The target was a thioredoxin domain-containing protein from Alphaproteobacteria.

Target sequence: MGSEIARLLLIGGAMTIVTACDGGDKGNTPAPQASAMYGAASAATTSAAINSIDRSFAGTPAPAVAFERKPGAKTSMAAFRGKRVLVNLWATWCAPCIAEMPALDTLAAARAGKLVILPISQDMEGWQAVNGFFKPGKFKTLQPMLDQPGSYAEALKARGLPISVLYDEKGREVWRVAGTLKWNSPEVMAALG

Starting minibinder sequence: RLLSEEESRELFREEMREFSRNYYFELGDYREMYRIAKRNAGKMTYDEFKELFEEFLDRILGR

Modelled complex:
Amino acid sequence: MGSEIARLLLIGGAMTIVTACDGGDKGNTPAPQASAMYGAASAATTSAAINSIDRSFAGTPAPAVAFERKPGAKTSMAAFRGKRVLVNLWATWCAPCIAEMPALDTLAAARAGKLVILPISQDMEGWQAVNGFFKPGKFKTLQPMLDQPGSYAEALKARGLPISVLYDEKGREVWRVAGTLKWNSPEVMAALG
Amino acid sequence: RLLSEEESRELFREEMREFSRNYYFELGDYREMYRIAKRNAGKMTYDEFKELFEEFLDRILGR
């Protein structure tokens, strides 16, 4: 499946996107090495397909690496012990990340008090990029955070975006997803606990 | 003729976003491309910057 899109992305931008598609049903494969995002780990089991829940890392502690909760202010997953947390790694340049953000905001509002959602940006441009997307009033509940230059993602061994990881109240992974989910579906709501 | 630093950053964001629509972009590749783009921001024409992107994309796509 590689993708013919890369060759076309320079045509004024218009058509580079069409190949490969979207409509949300991409789970292909045979080209695991070509699309190789989660190389060995993702291929190790059922090839934890992009866009589906992967429980094979259950029990893994959240990285103890700091990230910023606002410019100049550090925090870490330790500050959220006692809470169920969904970490979402995203970036302003990541089109599918952006596309799912409204659903995550709705989910955060619906599960307030039961689930904390942390959208942690991977933008190397930092808060300039994050604040350009998270303008005041754009989202009801989500508050962005920043992992610059990316130490949290490296400690998590995240290969690409988006990736979301659900942690229990002791900071242990329950499951993760490489790619997106239909966050408002009954199946995902049940999986969030 | 040279792009300004801000024009270079805008072009980088546009190219990355367009590519990410159809490719699950690895973070290591993004970070490498960002460093290259930042080093050249304000120092290239539009065509030179686009060529820089094309060469990088060819490499990560396994040419």

Every structure and every effect on binding described here was predicted by a model rather than measured.

## Trial 1: Phe25 and Arg31

With tyrosine in place of Phe25 and lysine in place of Arg31, the binder was less likely to bind, by the model. Tyr25 still lay against target Trp93, and Lys31 kept arginine's packing with target Met124, backbone hydrogen bond to Pro149 and salt bridge with Glu154. These preserved contacts did not explain the decline, though the binder shifted and its Leu27 stopped packing against target Arg159. The starting design remained the template, the best design so far and the basis for the next trial.

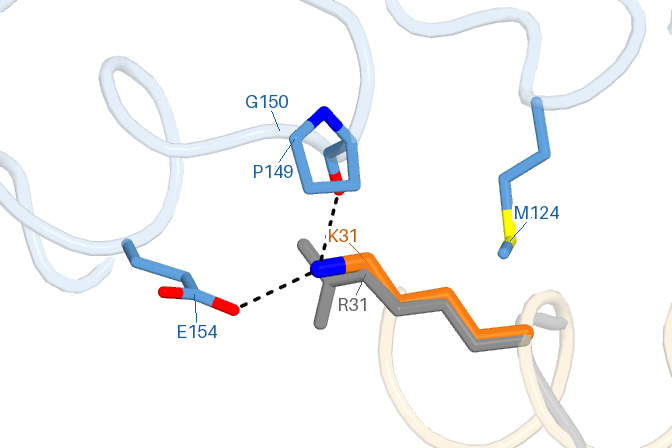
Lysine (orange) in place of binder Arg31 (gray), with target Met124, Pro149 and Glu154 in blue. Dashes in these pictures mark polar contacts in a single prediction; the text follows the consensus of the predictions, so the two can differ.

## Trial 2: Tyr24 and Tyr30

Isoleucine in place of Tyr24 and methionine in place of Tyr30 reduced predicted binding. Binder Tyr24 had touched a broad patch and hydrogen-bonded to the backbone of target Gly160 and Pro162, whereas isoleucine only grazed target Ile50. Methionine stayed against target Trp93 but lost Tyr30's hydrogen bonds to that residue and the Met124 backbone. Either loss could have been responsible.

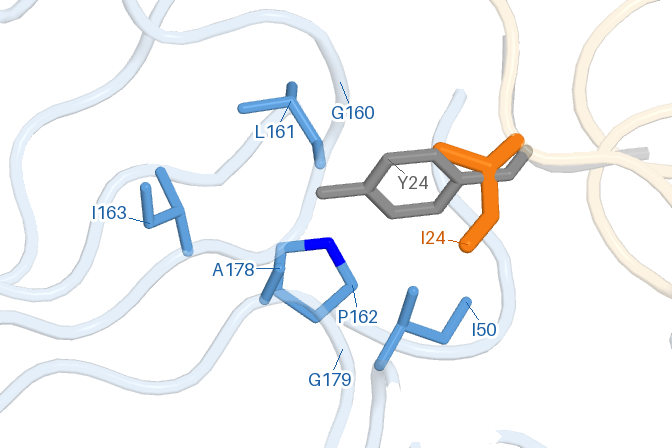
Isoleucine in place of binder Tyr24, with target Ile50, Gly160 and Pro162.

## Trial 3: Leu11 and Arg21

Valine in place of Leu11 and lysine in place of Arg21 left predicted binding essentially unchanged. Binder position 11 had no consistent partner either way, and Lys21 merely brushed target Ala95, where arginine had rested. That contact apparently mattered little, and the template was kept.

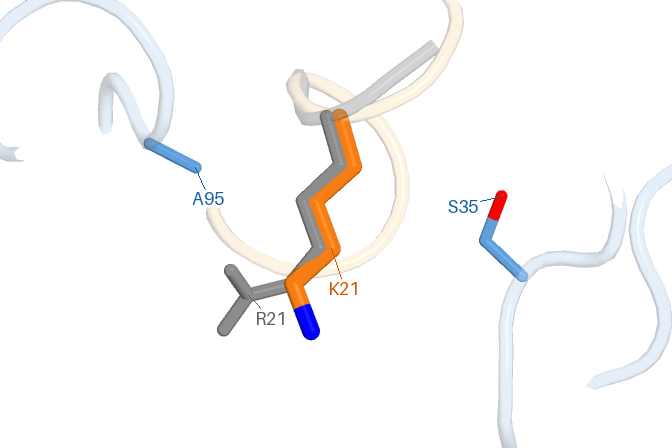
Lysine in place of binder Arg21, with target Ser35 and Ala95.

## Trial 4: Tyr24 and Arg31

For valine in place of Tyr24 and tyrosine in place of Arg31, the predicted effect was negative. Valine, short and without a hydroxyl, reached only target Tyr38. Binder Tyr31 still covered target Met124 but gave up the hydrogen bond to Pro149 and, being uncharged, the salt bridge with Glu154. Both replacements removed polar contacts, so neither could be singled out.

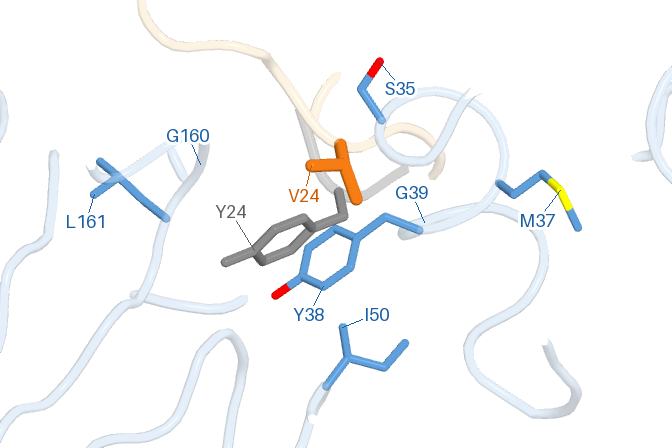
Valine in place of binder Tyr24, with target Tyr38, Ile50 and Gly160.

## Trial 5: Phe25 and Arg35

Isoleucine in place of Phe25 and histidine in place of Arg35 improved predicted binding, and both entered the template. Locally, little changed: position 25 still met target Trp93, and position 35 still skimmed target Met124. As the binder moved, however, its Asp29 formed a hydrogen bond with target Tyr38 and its Ile60 settled against the same residue, while its Tyr24 left target Ile50. The gain may have come from this repositioning.

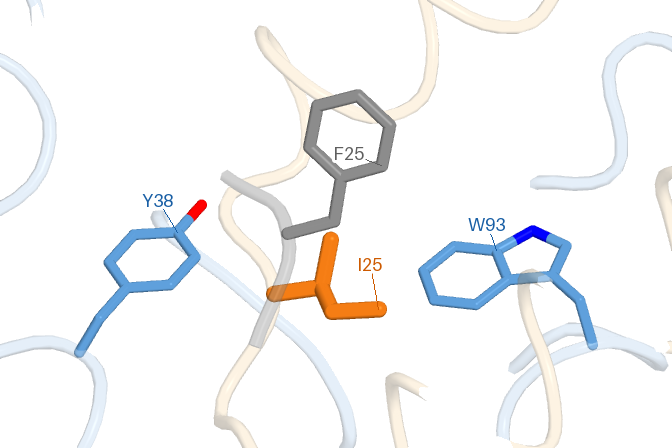
Isoleucine in place of binder Phe25, with target Tyr38 and Trp93.

## Trial 6: Met16 and Ser20

With leucine in place of Met16 and threonine in place of Ser20, the design was more likely to bind, by the model, and became the template. Leucine, like methionine, lay against target Trp93. Threonine kept serine's hydrogen bonds to the backbone of target Trp93 and Ala95 and added packing against Trp93. Gaining a methyl group while retaining the hydroxyl plausibly suited this site, although leucine may have contributed too. Elsewhere, binder Arg17 reached target Ile98, and the bond from binder Asp29 to target Tyr38 disappeared.

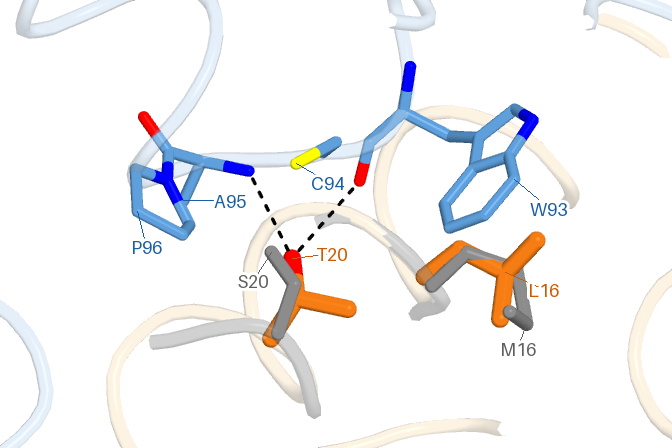
Leucine and threonine in place of binder Met16 and Ser20, with target Trp93, Cys94 and Ala95.

## Trial 7: Gly28 and Leu61

Glutamate in place of Gly28 and alanine in place of Leu61 were together expected neither to help nor to hurt, and were not kept. Neither position engaged the target steadily, before or after. Binder Arg31 lost its hydrogen bond to the backbone of target Pro149, suggesting that this bond was dispensable.

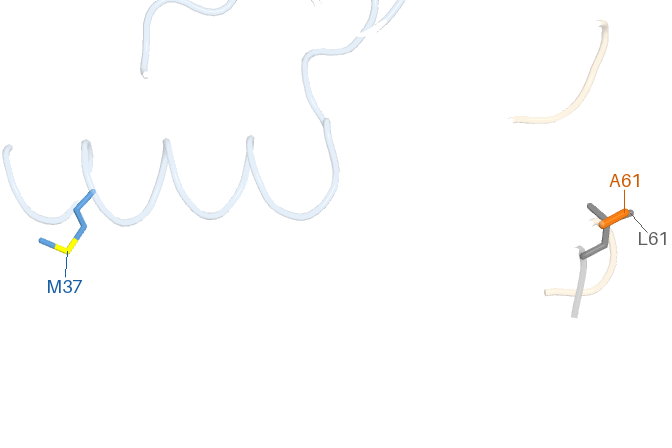
Alanine in place of binder Leu61, with target Met37.

## Trial 8: Leu16 and Leu27

Valine in place of both Leu16 and Leu27 sharply reduced predicted binding. Val16 still touched target Trp93. Binder Leu27 had nestled among target Trp93, Gln122, Ala158, Arg159 and Leu161; valine kept the backbone-to-backbone hydrogen bond with Arg159 but packed only against Gly160. One carbon shorter, it probably could not fill the same space, though its effect was not separated from that of Val16.

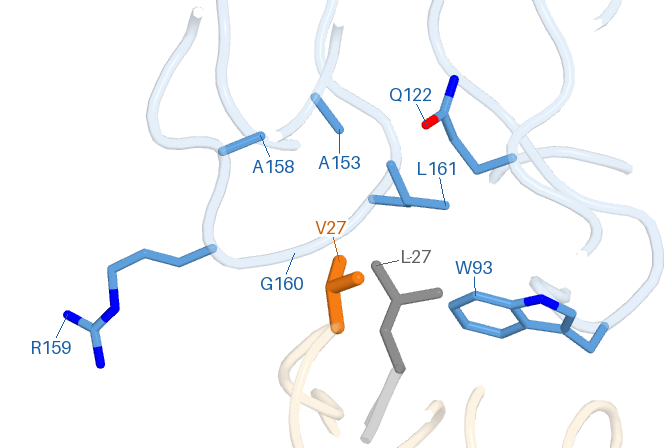
Valine in place of binder Leu27, with target Trp93, Gln122, Arg159 and Leu161.

## Trial 9: Gly28 and Tyr34

For glutamate in place of Gly28 and phenylalanine in place of Tyr34, the predicted effect was about neutral, so the template stood. Glu28 again found no lasting partner. Phenylalanine lay against target Met124 and Glu125 as tyrosine had, which suggested that the ring sufficed without its hydroxyl.

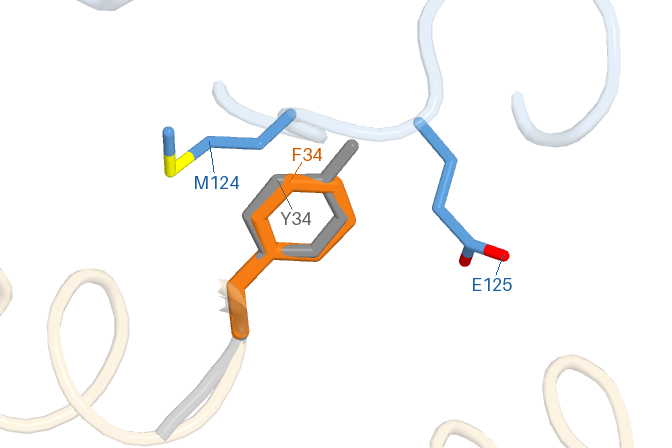
Phenylalanine in place of binder Tyr34, with target Met124 and Glu125.

## Trial 10: Arg13 and Tyr23

Lysine in place of Arg13, paired with isoleucine in place of Tyr23, was expected to hurt. Lysine preserved the salt bridge with target Glu125 but not the packing against it, perhaps because it lacks arginine's broad, flat guanidinium group. Binder position 23 had no stable contact in either form, but an indirect effect there remained possible.

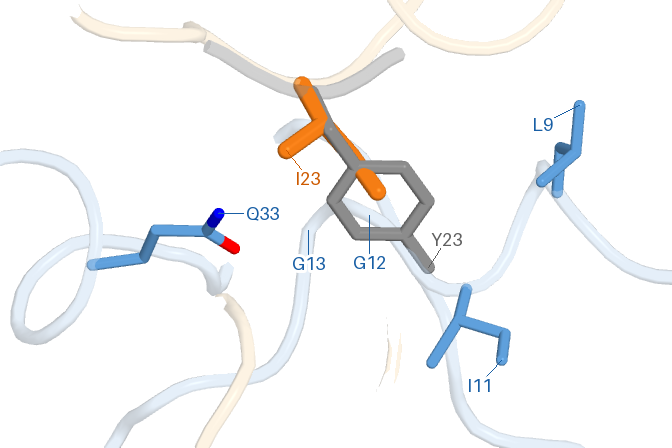
Isoleucine in place of binder Tyr23, with target Leu9, Ile11 and Gln33.

## Trial 11: Leu16 and Thr20

Tyrosine in place of Leu16 and leucine in place of Thr20 made the design far less likely to bind, by the model. Both new side chains touched target Trp93, but leucine had no hydroxyl to bond with the backbone of Trp93 and Ala95. Binder Arg17 also lost its hydrogen bonds to target Thr92 and Trp93. The missing hydroxyl, the added bulk or both may have unseated this stretch of helix.

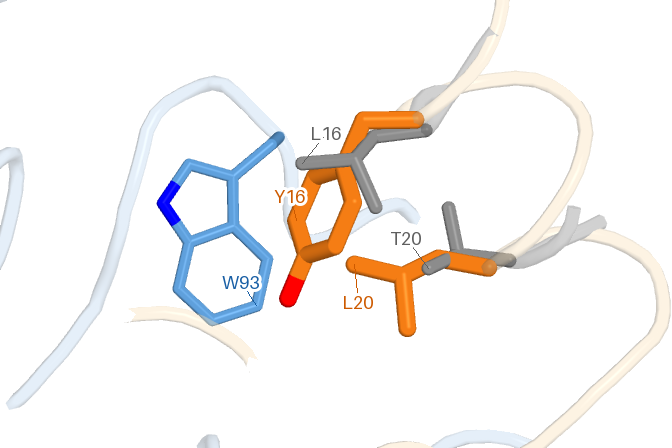
Tyrosine and leucine in place of binder Leu16 and Thr20, with target Trp93.

## Trial 12: Arg21 and Tyr24

With lysine in place of Arg21 and valine in place of Tyr24, predicted binding was about the same, and neither was adopted. Lysine again loosened the contact with target Ala95. Valine exchanged tyrosine's packing and hydrogen bond at target Gly160 for contact with target Tyr38. The contrast with trial 4 suggested either that replacing binder Arg31 had caused that decline, or that Tyr24 mattered less now that its contacts had narrowed.

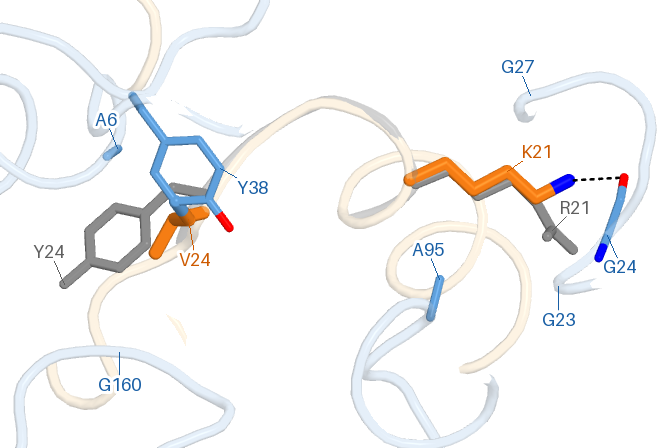
Lysine and valine in place of binder Arg21 and Tyr24, with target Tyr38, Ala95 and Gly160.

## Trial 13: Arg13 and Arg31

Tryptophan in place of Arg13 and phenylalanine in place of Arg31 had a strongly negative predicted effect. The salt bridges with target Glu125 and Glu154 vanished, leaving tryptophan hardly touching target Trp93 and phenylalanine against Met124 alone. Neutral rings were probably poor substitutes for positive charges facing acidic residues.

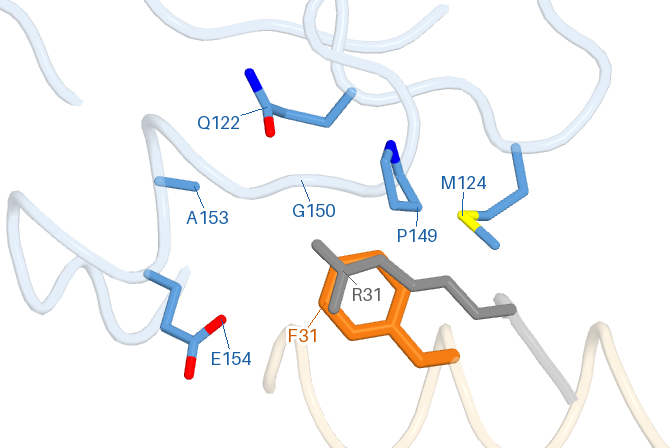
Phenylalanine in place of binder Arg31, with target Met124, Pro149 and Glu154.

## Trial 14: Arg13 and Ile25

With proline in place of Arg13 and phenylalanine in place of Ile25, predicted binding was greatly reduced. The salt bridge from position 13 to target Glu125 was lost, and both new residues only grazed target Trp93. Proline, lacking a backbone amide hydrogen, may also have disturbed the helix. A new hydrogen bond from binder Tyr34 to target Glu125 evidently did not compensate.

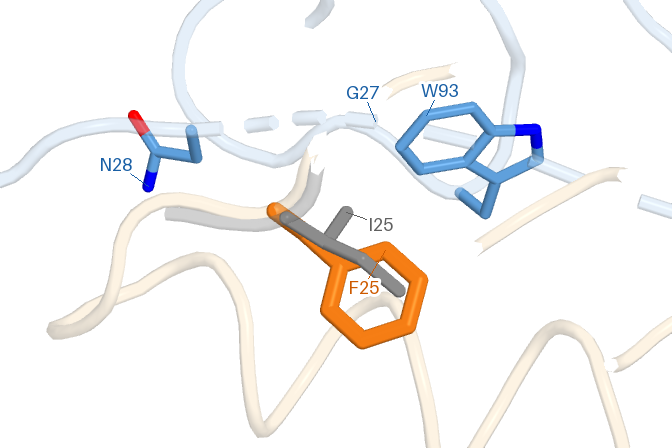
Phenylalanine in place of binder Ile25, with target Gly27, Asn28 and Trp93.

## Trial 15: Arg21 and Arg31

Glycine in place of Arg21 and isoleucine in place of Arg31 were expected to hurt. Glycine scarcely reached target Ala95, and isoleucine retained contact with target Met124 but not with Pro149 or Glu154. Losing the charge at position 31 was one plausible cause; glycine's tendency to destabilize helices was another.

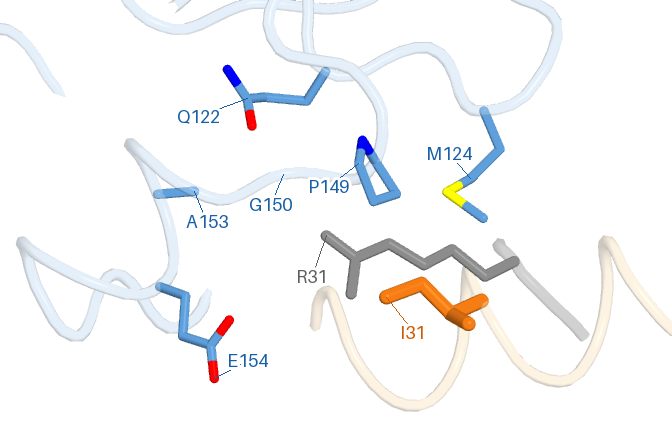
Isoleucine in place of binder Arg31, with target Met124, Pro149 and Glu154.

## Trial 16: Phe12 and Met44

For leucine in place of both Phe12 and Met44, the predicted effect was positive, and both replacements were kept. Neither position made steady contact with the target before or after, so the benefit was presumably indirect. Neighboring binder Arg13 gained a hydrogen bond to target Thr92 and packing against Thr92 and Trp93, while binder Arg17 and Arg21 lost their packing against target Trp93 and Ala95, respectively. A rearrangement within the binder may have adjusted how its first helix sat.

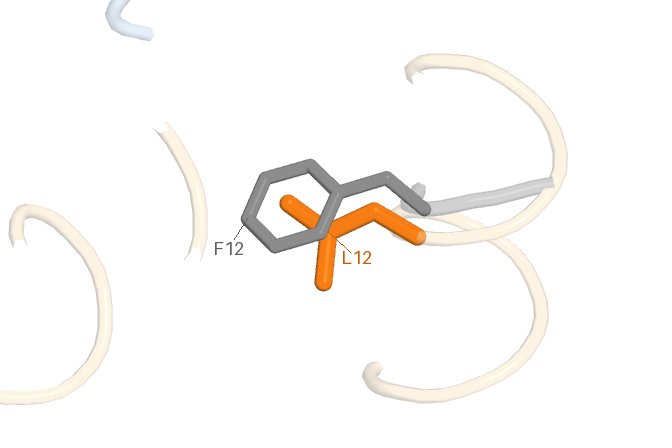
Leucine in place of binder Phe12, with no target residue near enough to be drawn.

## The resulting design

The design from trial 16 was the best overall and, by the model, far more likely to bind than the start. It carried the replacements Leu12, Leu16, Thr20, Ile25, His35 and Leu44.

Final sequence: RLLSEEESRELLREELREFTRNYYIELGDYREMYHIAKRNAGKLTYDEFKELFEEFLDRILGR

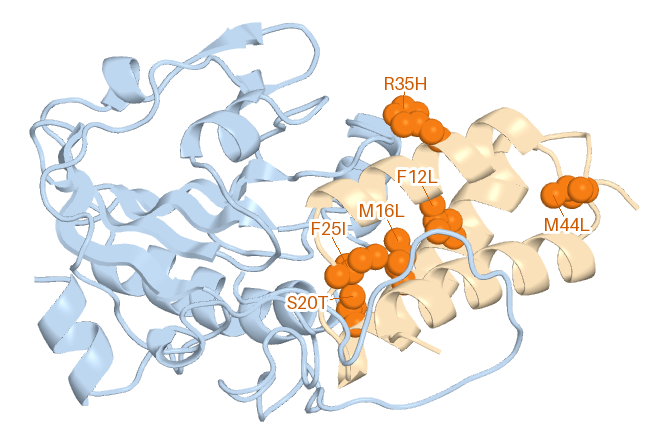
The final complex, with the target pale blue, the binder pale orange and side chains that differ from the start as orange spheres.

## What the predictions favored

The predictions favored a binder that surrounded target Trp93 with nonpolar surface while hydrogen-bonding to the nearby backbone. On the binder, that meant leucine at 16, isoleucine at 25, a small hydroxyl-bearing threonine at 20, and Arg17 bonded to the backbone of target Thr92 and Trp93. Binder Leu27 had the reach to fill the space by target Gln122 and Leu161, and binder Tyr30 linked target Trp93 and Met124.

Arginine was preferred at binder position 13, facing target Glu125, and at 31, although in the final complex Arg31 only packed against target Met124. Even lysine at either position appeared only in designs that fared worse. Position 34 accepted phenylalanine or tyrosine, 21 accepted lysine, and 24 tolerated valine in a later template.

The largest predicted losses accompanied removing the charge at 13, shortening the leucines at 16 and 27, or putting bulkier residues at 16 and 20 at the cost of the threonine hydroxyl. Because replacements always came in pairs, these preferences remained inferences, but those were the changes the predictions most clearly argued for avoiding.